Target, a family 43 glycosyl hydrolase from Bacteroidota: MGSETAISNMQTEGNSKKTMRKPAMLLLTALLLISCTEVNTTDPLDSYKYWAGAKPPDDLKIVNGQYWQSAHWTKEYVLYLKLEPTDEWWDAFLNQNLISPDTDEWTKPGDAPTWFRPSDHSIRYGGGEDFDQGSRYFRDTLTGECYIYEIQL

Starting minibinder: QELFRRYEIYASYDPEKNEIRIRIAYSAIDEDGKFYFFRFIARVPANKKSDELLYLIELLEQTDDPREAQRIIARIRRLAKELEEEEEQ

A model of the two together, with the target as the first chain:
Amino acid sequence: MGSETAISNMQTEGNSKKTMRKPAMLLLTALLLISCTEVNTTDPLDSYKYWAGAKPPDDLKIVNGQYWQSAHWTKEYVLYLKLEPTDEWWDAFLNQNLISPDTDEWTKPGDAPTWFRPSDHSIRYGGGEDFDQGSRYFRDTLTGECYIYEIQL
Amino acid sequence: QELFRRYEIYASYDPEKNEIRIRIAYSAIDEDGKFYFFRFIARVPANKKSDELLYLIELLEQTDDPREAQRIIARIRRLAKELEEEEEQ
């Protein structure tokens, strides 16, 4: 008799909009009607979920959020988050996404919400080559409080 | 924490630039409680080599093991960089 923890199910949830190749056009033609929805939310949990594709783990608190996603087929987006991660989550996020400290010139965007105020004691990280439109990530060295600004137009 | 895997993948074709845009968000927790979160975005030229990229995306969708998913995403990232470098030449 297995316990729930011994027989844990992996749930799979996919949201895929693949570029049509000519030989496979039949199925993708039927799906063209579903892709053009703008997202605009200030809910912390929804902002994270639209960005990450999943709800945060239980030990990650999302304090504030703002997320915009274009209705255009290119799916541009802008994210602002204030969060309280564990050291483990933050270190994994940085390592898995090749995010490293940043010393470039940068100015907080004019559309930033009023709560987006990284502390003076924060280490600032940059988006690298993959997120090179001004994305920045912050962790307060005293409290562990984090902010994320991520942009991909 | 429960084991889980969630992802969102968008791929679209820009006929004016003959480019493919890819957006991946992948989250998972394995049996040891290790958290995985990858996000990746790229714009690459559409050609025979980018067909391999689309194949890797399909493989990622079918993969249950987050350790294997991490390896597949690394391959996707490397291939996307190669495609971008070829366009610049």
């Amino acid at each position: 008799m297995g316990s729930e923890t011994a027989i844990s199910n992996m749930q799979t949830e996919g949201n895929s909009k693949k570029t049509m190749r000519k030989p496979a056009m039949l199925l993708l033609t039927a799906l063209l009607l579903i892709s053009c929805t703008e997202v605009n939310t200030t809910d912390p949990l929804d902002s994270y979920k639209y960005w990450a594709g999943a709800k945060p783990p239980d030990d990650l608190k999302i304090v504030n959020g703002q997320y915009w996603q274009s209705a255009h087929w290119t799916k541009e987006y802008v994210l602002y988050l204030k969060l309280e991660p564990t050291d483990e989550w933050w270190d994994a996020f940085l390592n898995q996404n090749l995010i490293s400290p940043d010393t470039d010139e940068w100015t907080k965007p004019g559309d930033a919400p009023t709560w987006f105020r990284p502390s003076d004691h924060s280490i600032r990280y940059g988006g690298g080559e993959d997120f090179d439109q001004g994305s920045r990530y912050f962790r307060d060295t005293l409290t562990g409080e984090c902010y994320i600004y991520e942009i991909q137009l | 924490q429960e084991l889980f895997r969630r992802y969102e993948i968008y791929a679209s074709y820009d006929p004016e630039k003959n480019e493919i845009r890819i957006r991946i968000a992948y989250s998972a927790i394995d049996e040891d409680g290790k958290f995985y979160f990858f996000r990746f975005i790229a714009r690459v030229p559409a050609n025979k080599k980018s067909d391999e990229l689309l194949y890797l995306i399909e493989l990622l969708e079918q993969t249950d093991d987050p350790r294997e998913a991490q390896r597949i995403i690394a391959r996707i990232r490397r291939l996307a960089k190669e495609l971008e470098e070829e366009e610049e030449q």

All structures and effects below come from computational predictions of the binding interface, not from measurements.

## Mutant 1

Problem: What do I41Y in the binder's third strand and E58D in its first helix do?

Solution: Predicted affinity increases sharply. Ile41 packs against the target's Tyr77, Phe131 and Gln152. In a shifted pose, Tyr41 keeps the latter two and hydrogen bonds to the backbone of Thr74. Position 58 makes no steady contact, so tyrosine is the likelier cause, though it is not tested alone. This mutant becomes the incumbent, the design to beat.

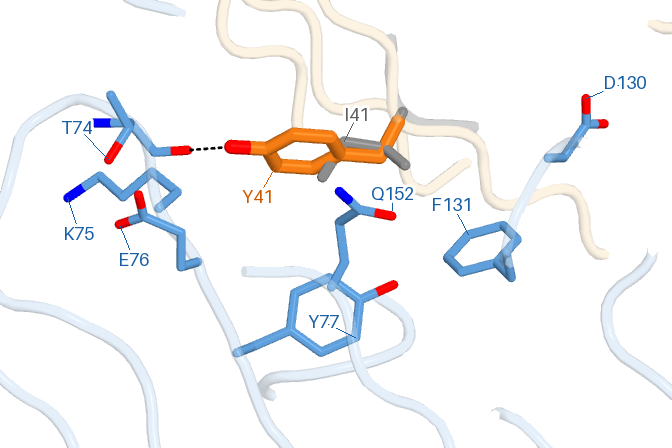
I41Y near the target's Thr74, Phe131 and Gln152, with the old side chain gray, the new one orange and target residues blue. Throughout, dashed lines are the polar contacts of just the one model drawn; the description keeps to bonds found in a majority of the models.

## Mutant 2

Problem: How does the binder take E8K, F37W and R39Y in its strands, plus helical E61D?

Solution: It is expected to bind far more weakly, and no reliable pose emerges. In the incumbent, Phe37 sits against the target's Trp51, Ala52 and Phe93, while Arg39 forms a salt bridge with Glu150. Tryptophan may crowd that site, and tyrosine lacks the charge, but blame cannot be assigned.

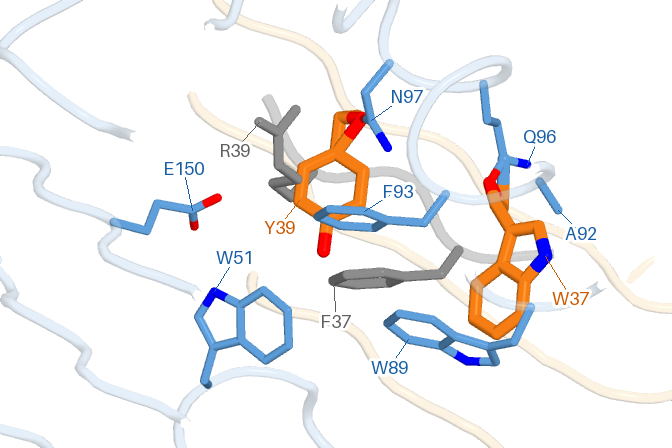
R39Y and F37W near the target's Trp51, Phe93 and Glu150.

## Mutant 3

Problem: What if F38R and R39L move the third strand's arginine back one place?

Solution: Predicted affinity decreases steeply. Where Phe38 only packs on the target's Gln96, Arg38 adds hydrogen bonds and a salt bridge to Asp130. Leu39, however, gives up the side-chain bonds to Asn97, Tyr137 and Glu150. The new arginine apparently cannot stand in for the old.

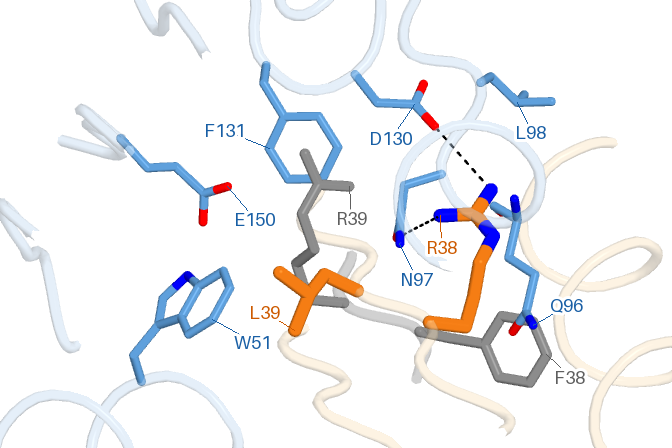
R39L and F38R near the target's Asn97, Asp130 and Glu150.

## Mutant 4

Problem: Does E19M in the second strand matter?

Solution: Predicted affinity is essentially unchanged. Neither side chain touches the target steadily, which probably explains why losing the charge is tolerated. The incumbent stays.

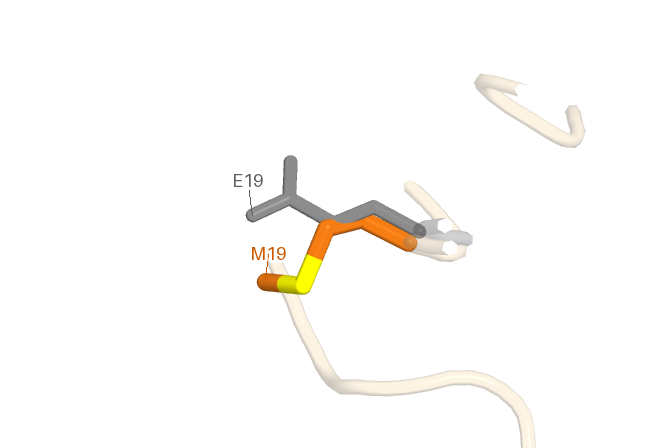
E19M, with no target residue close enough to be drawn.

## Mutant 5

Problem: How do R39L and Y41W fare together in the third strand?

Solution: The pair is expected to reduce affinity greatly. Leu39 again forfeits the salt bridge to the target's Glu150. Trp41 still packs on Gln152 but loses Phe131 and the hydrogen bond to Thr74. Both substitutions remove polar links, so either could be responsible.

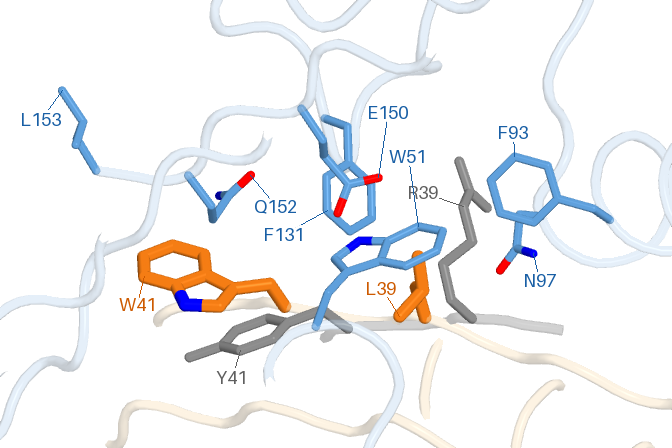
R39L and Y41W near the target's Phe131, Glu150 and Gln152.

## Mutant 6

Problem: What comes of adding a hydroxyl to the third strand with F38Y?

Solution: Predicted affinity holds about level. The pose shifts, but either ring rests on the target's Gln96, and the hydroxyl finds no partner there. The incumbent keeps Phe38.

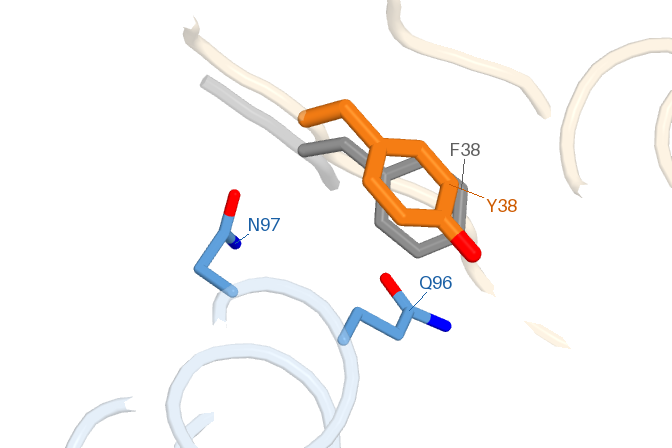
F38Y beside the target's Gln96 and Asn97.

## Mutant 7

Problem: What is the effect of A11I in the first strand?

Solution: This mutant is predicted to bind more tightly and becomes the incumbent. Ala11 and Ile11 both merely graze the target, so direct contact does not explain the gain. Isoleucine's branched side chain favors strands and may steady this one. As the pose shifts, the binder's Tyr36 meets the target's Gln96, and its Arg77 hydrogen bonds to Gln96 and Asn97.

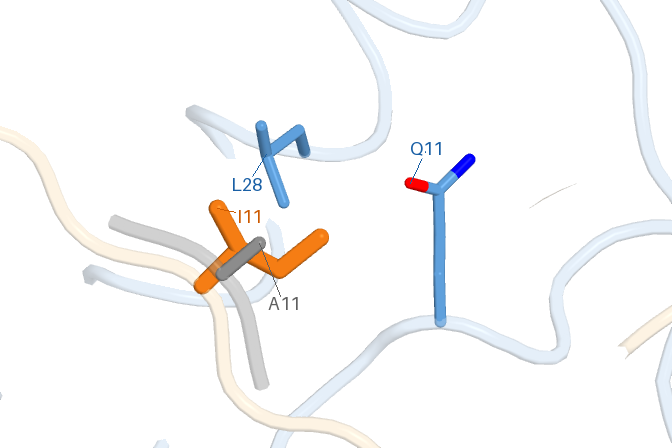
A11I with the target's Gln11 and Leu28, the old binder laid onto the new pose.

## Mutant 8

Problem: What happens with R6Y, Y13A, S27L and Y36N, spread across the strands?

Solution: Predicted affinity decreases drastically, leaving no trustworthy pose. Beforehand, Arg6 packs on the target's Ala54 and Tyr36 on Gln96, while Tyr13 and Ser27 make only glancing contact. Trading strand-friendly tyrosines for alanine and asparagine might weaken the sheet, but the cause is unresolved.

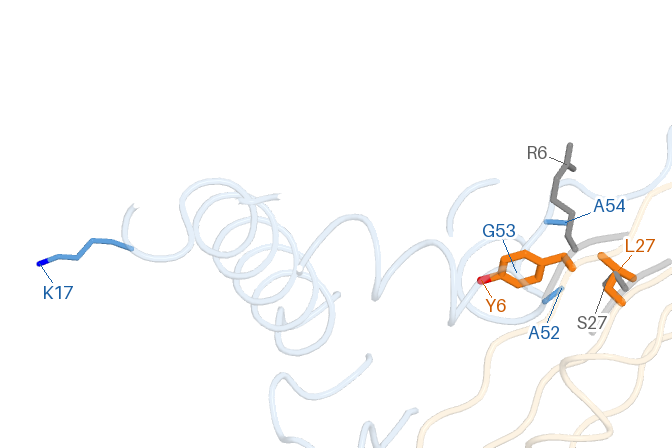
R6Y and S27L near the target's Ala52, Gly53 and Ala54.

## Mutant 9

Problem: What follows from S12G and F35S in the strands, with I57V and E87A in the helices?

Solution: The set is expected to enhance affinity, and it all passes into the new incumbent. Locally, packing is lost: Gly12 only brushes the target's Trp73, and Ser35 leaves Pro57 and Trp89 while keeping its backbone bond to Gln96. Positions 57 and 87 of the binder make no steady contact.

The pose shifts, however, bringing the binder's Leu3 and Phe4 against the target's Met10 and Gln11, with backbone pairing between Leu3 and Gln11. Smaller side chains may allow this arrangement, though no substitution can be singled out.

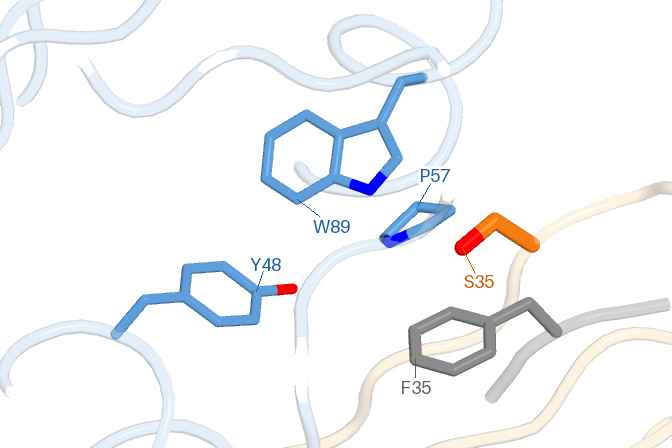
F35S near the target's Tyr48, Pro57 and Trp89.

## Mutant 10

Problem: How do G12R in the first strand and K81E in the second helix play out?

Solution: The mutant is predicted to bind much more weakly. Arg12 packs on the target's Trp73, but the pose moves and the contacts with Met10 and Gln11 vanish. Glu81 replaces a salt bridge to the target's Glu129 with like charges side by side. Bulk, repulsion or both could be at fault.

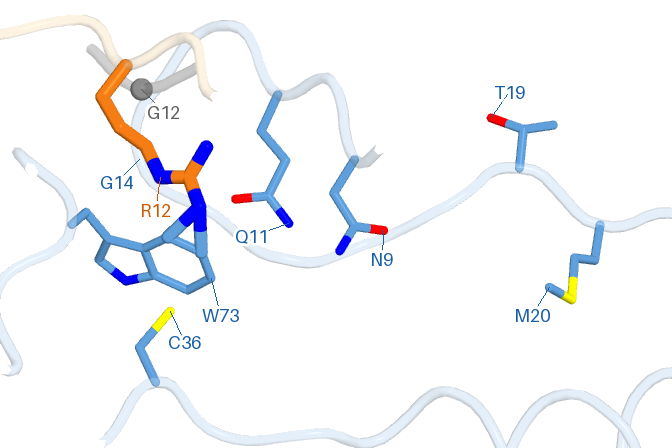
G12R near the target's Thr19, Met20 and Trp73.

## Mutant 11

Problem: Where do the strand substitutions E8R, Y10E, R21V and Y41T lead?

Solution: Predicted affinity decreases. Arg8 swaps the target's Asn15 for the backbone of Tyr50 and Trp51, and Glu10 leaves Lys17 but gains a salt bridge with Lys75. Val21 loses the salt bridge to Glu76, and Thr41 hydrogen bonds to Gln152 instead of Thr74. With the Met10 and Gln11 pairing also gone, the new bonds seemingly fail to cover the losses.

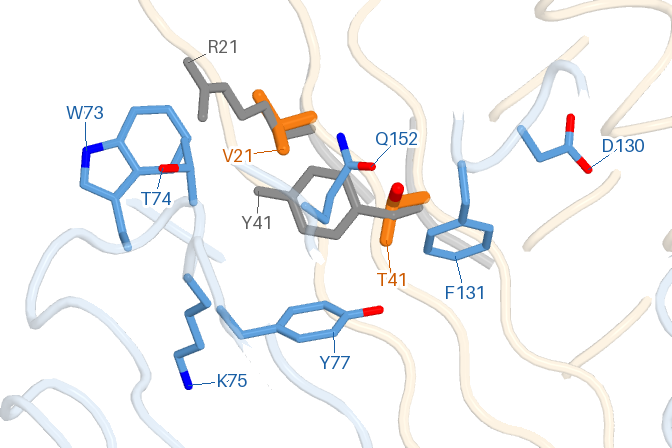
Y41T and R21V near the target's Trp73, Thr74 and Gln152.

## Mutant 12

Problem: What about Y7T, S27W and I29D in the strands, with R77S in the second helix?

Solution: These are expected to reduce affinity heavily. Thr7 loses Tyr7's backbone pairing with the target's Glu13 and Asn15. Trp27 trades a hydrogen bond to Ala52 for packing on Ala54, and Asp29 abandons Pro57. Ser77 hydrogen bonds to Asp130 but lacks arginine's salt bridge and its reach to Gln96 and Asn97. The damage may well be shared.

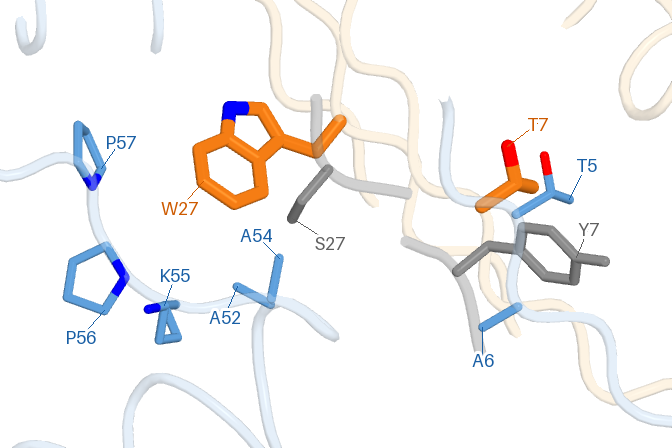
Y7T and S27W near the target's Ala52, Ala54 and Pro57.

## Mutant 13

Problem: How does the binder respond to Q1T at its tip and R39M in the third strand?

Solution: It is predicted to bind more weakly. Met39 packs broadly, including on the target's Trp51, Phe93 and Phe131, but cannot reproduce arginine's side-chain hydrogen bonds or salt bridge. Filling the space seems insufficient, although Thr1 also loses Gln1's hold on the target's Pro57 and Asp58.

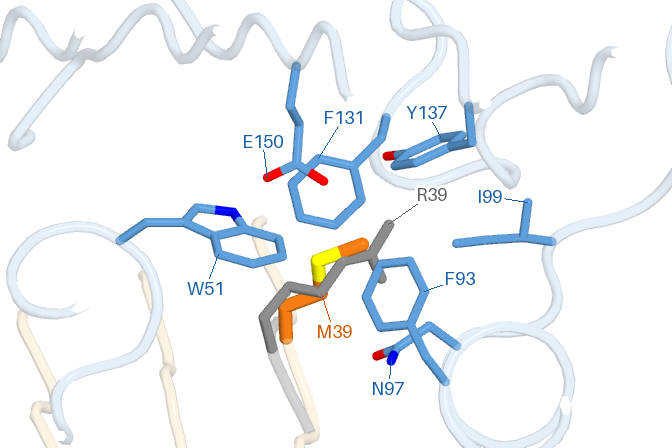
R39M among the target's Trp51, Phe93, Tyr137 and Glu150.

## Mutant 14

Problem: What does F4Y do in the first strand?

Solution: Predicted affinity barely moves. Packing on the target's Gln11 gives way to a hydrogen bond with the backbone of Lys55, apparently an even trade. The incumbent stands.

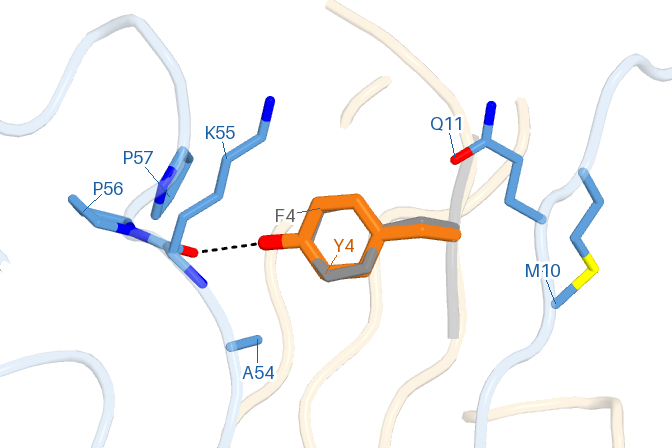
F4Y near the target's Gln11 and Lys55.

## Mutant 15

Problem: What does E2Y change in the binder's opening loop?

Solution: The mutant is expected to bind about as tightly as the incumbent and is not kept. Glu2 hardly reaches the target, whereas Tyr2 packs on Met10 and hydrogen bonds to Thr12. The binder's Leu3, Phe4 and Glu8 lose contacts, perhaps cancelling the benefit.

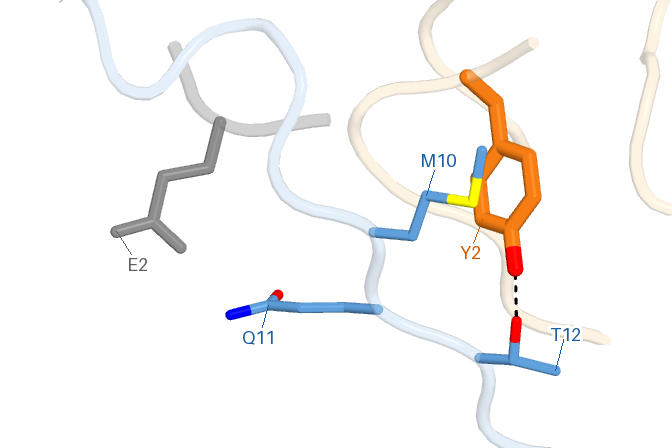
E2Y near the target's Met10, Gln11 and Thr12, the old binder laid onto the new pose.

## What the target wants

The best design is mutant 9, carrying A11I, S12G, F35S, I41Y, I57V, E58D and E87A: QELFRRYEIYIGYDPEKNEIRIRIAYSAIDEDGKSYFFRFYARVPANKKSDELLYLVDLLEQTDDPREAQRIIARIRRLAKELEEEAEQ

It has a confidently modelled interface and is predicted to bind far more tightly than the starting design.

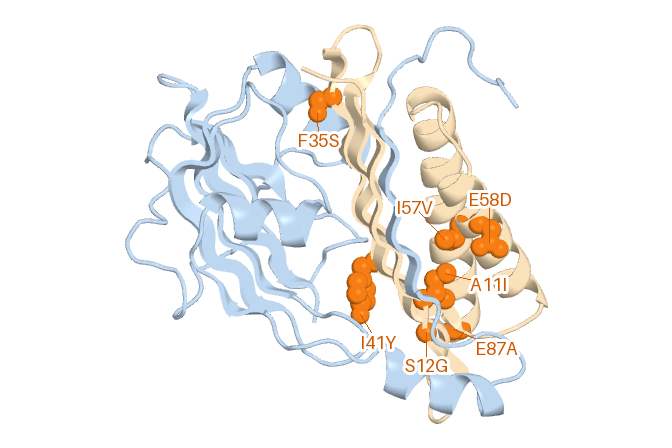
The final complex, with the target pale blue, the binder pale orange and side chains that differ from the start as orange spheres.

The predictions favor a binder anchored by its third strand. Position 39 suits arginine, which reaches the target's Asn97, Tyr137 and Glu150; every mutant replacing it fares worse, though none does so in isolation. Position 41 suits tyrosine, bonded to the backbone of Thr74. Phe37 fits against the target's Trp51 and Phe93, while position 38 accepts phenylalanine or tyrosine.

The models also favor a first strand that pairs backbone to backbone with the target from Gln11 to Thr19. Isoleucine helps at binder position 11, and small residues at 12 and 35 accompany this arrangement. Around the edges, the binder's Arg21, Arg77 and Lys81 complement the target's Glu76, Asp130 and Glu129, while its Asp58 and Glu61 meet Lys18.

On this evidence, avoid trading Arg39 for hydrophobic packing, placing an acid beside the target's Glu129, or adding bulk at binder positions 12 and 27, bearing in mind that each was tried only alongside other substitutions.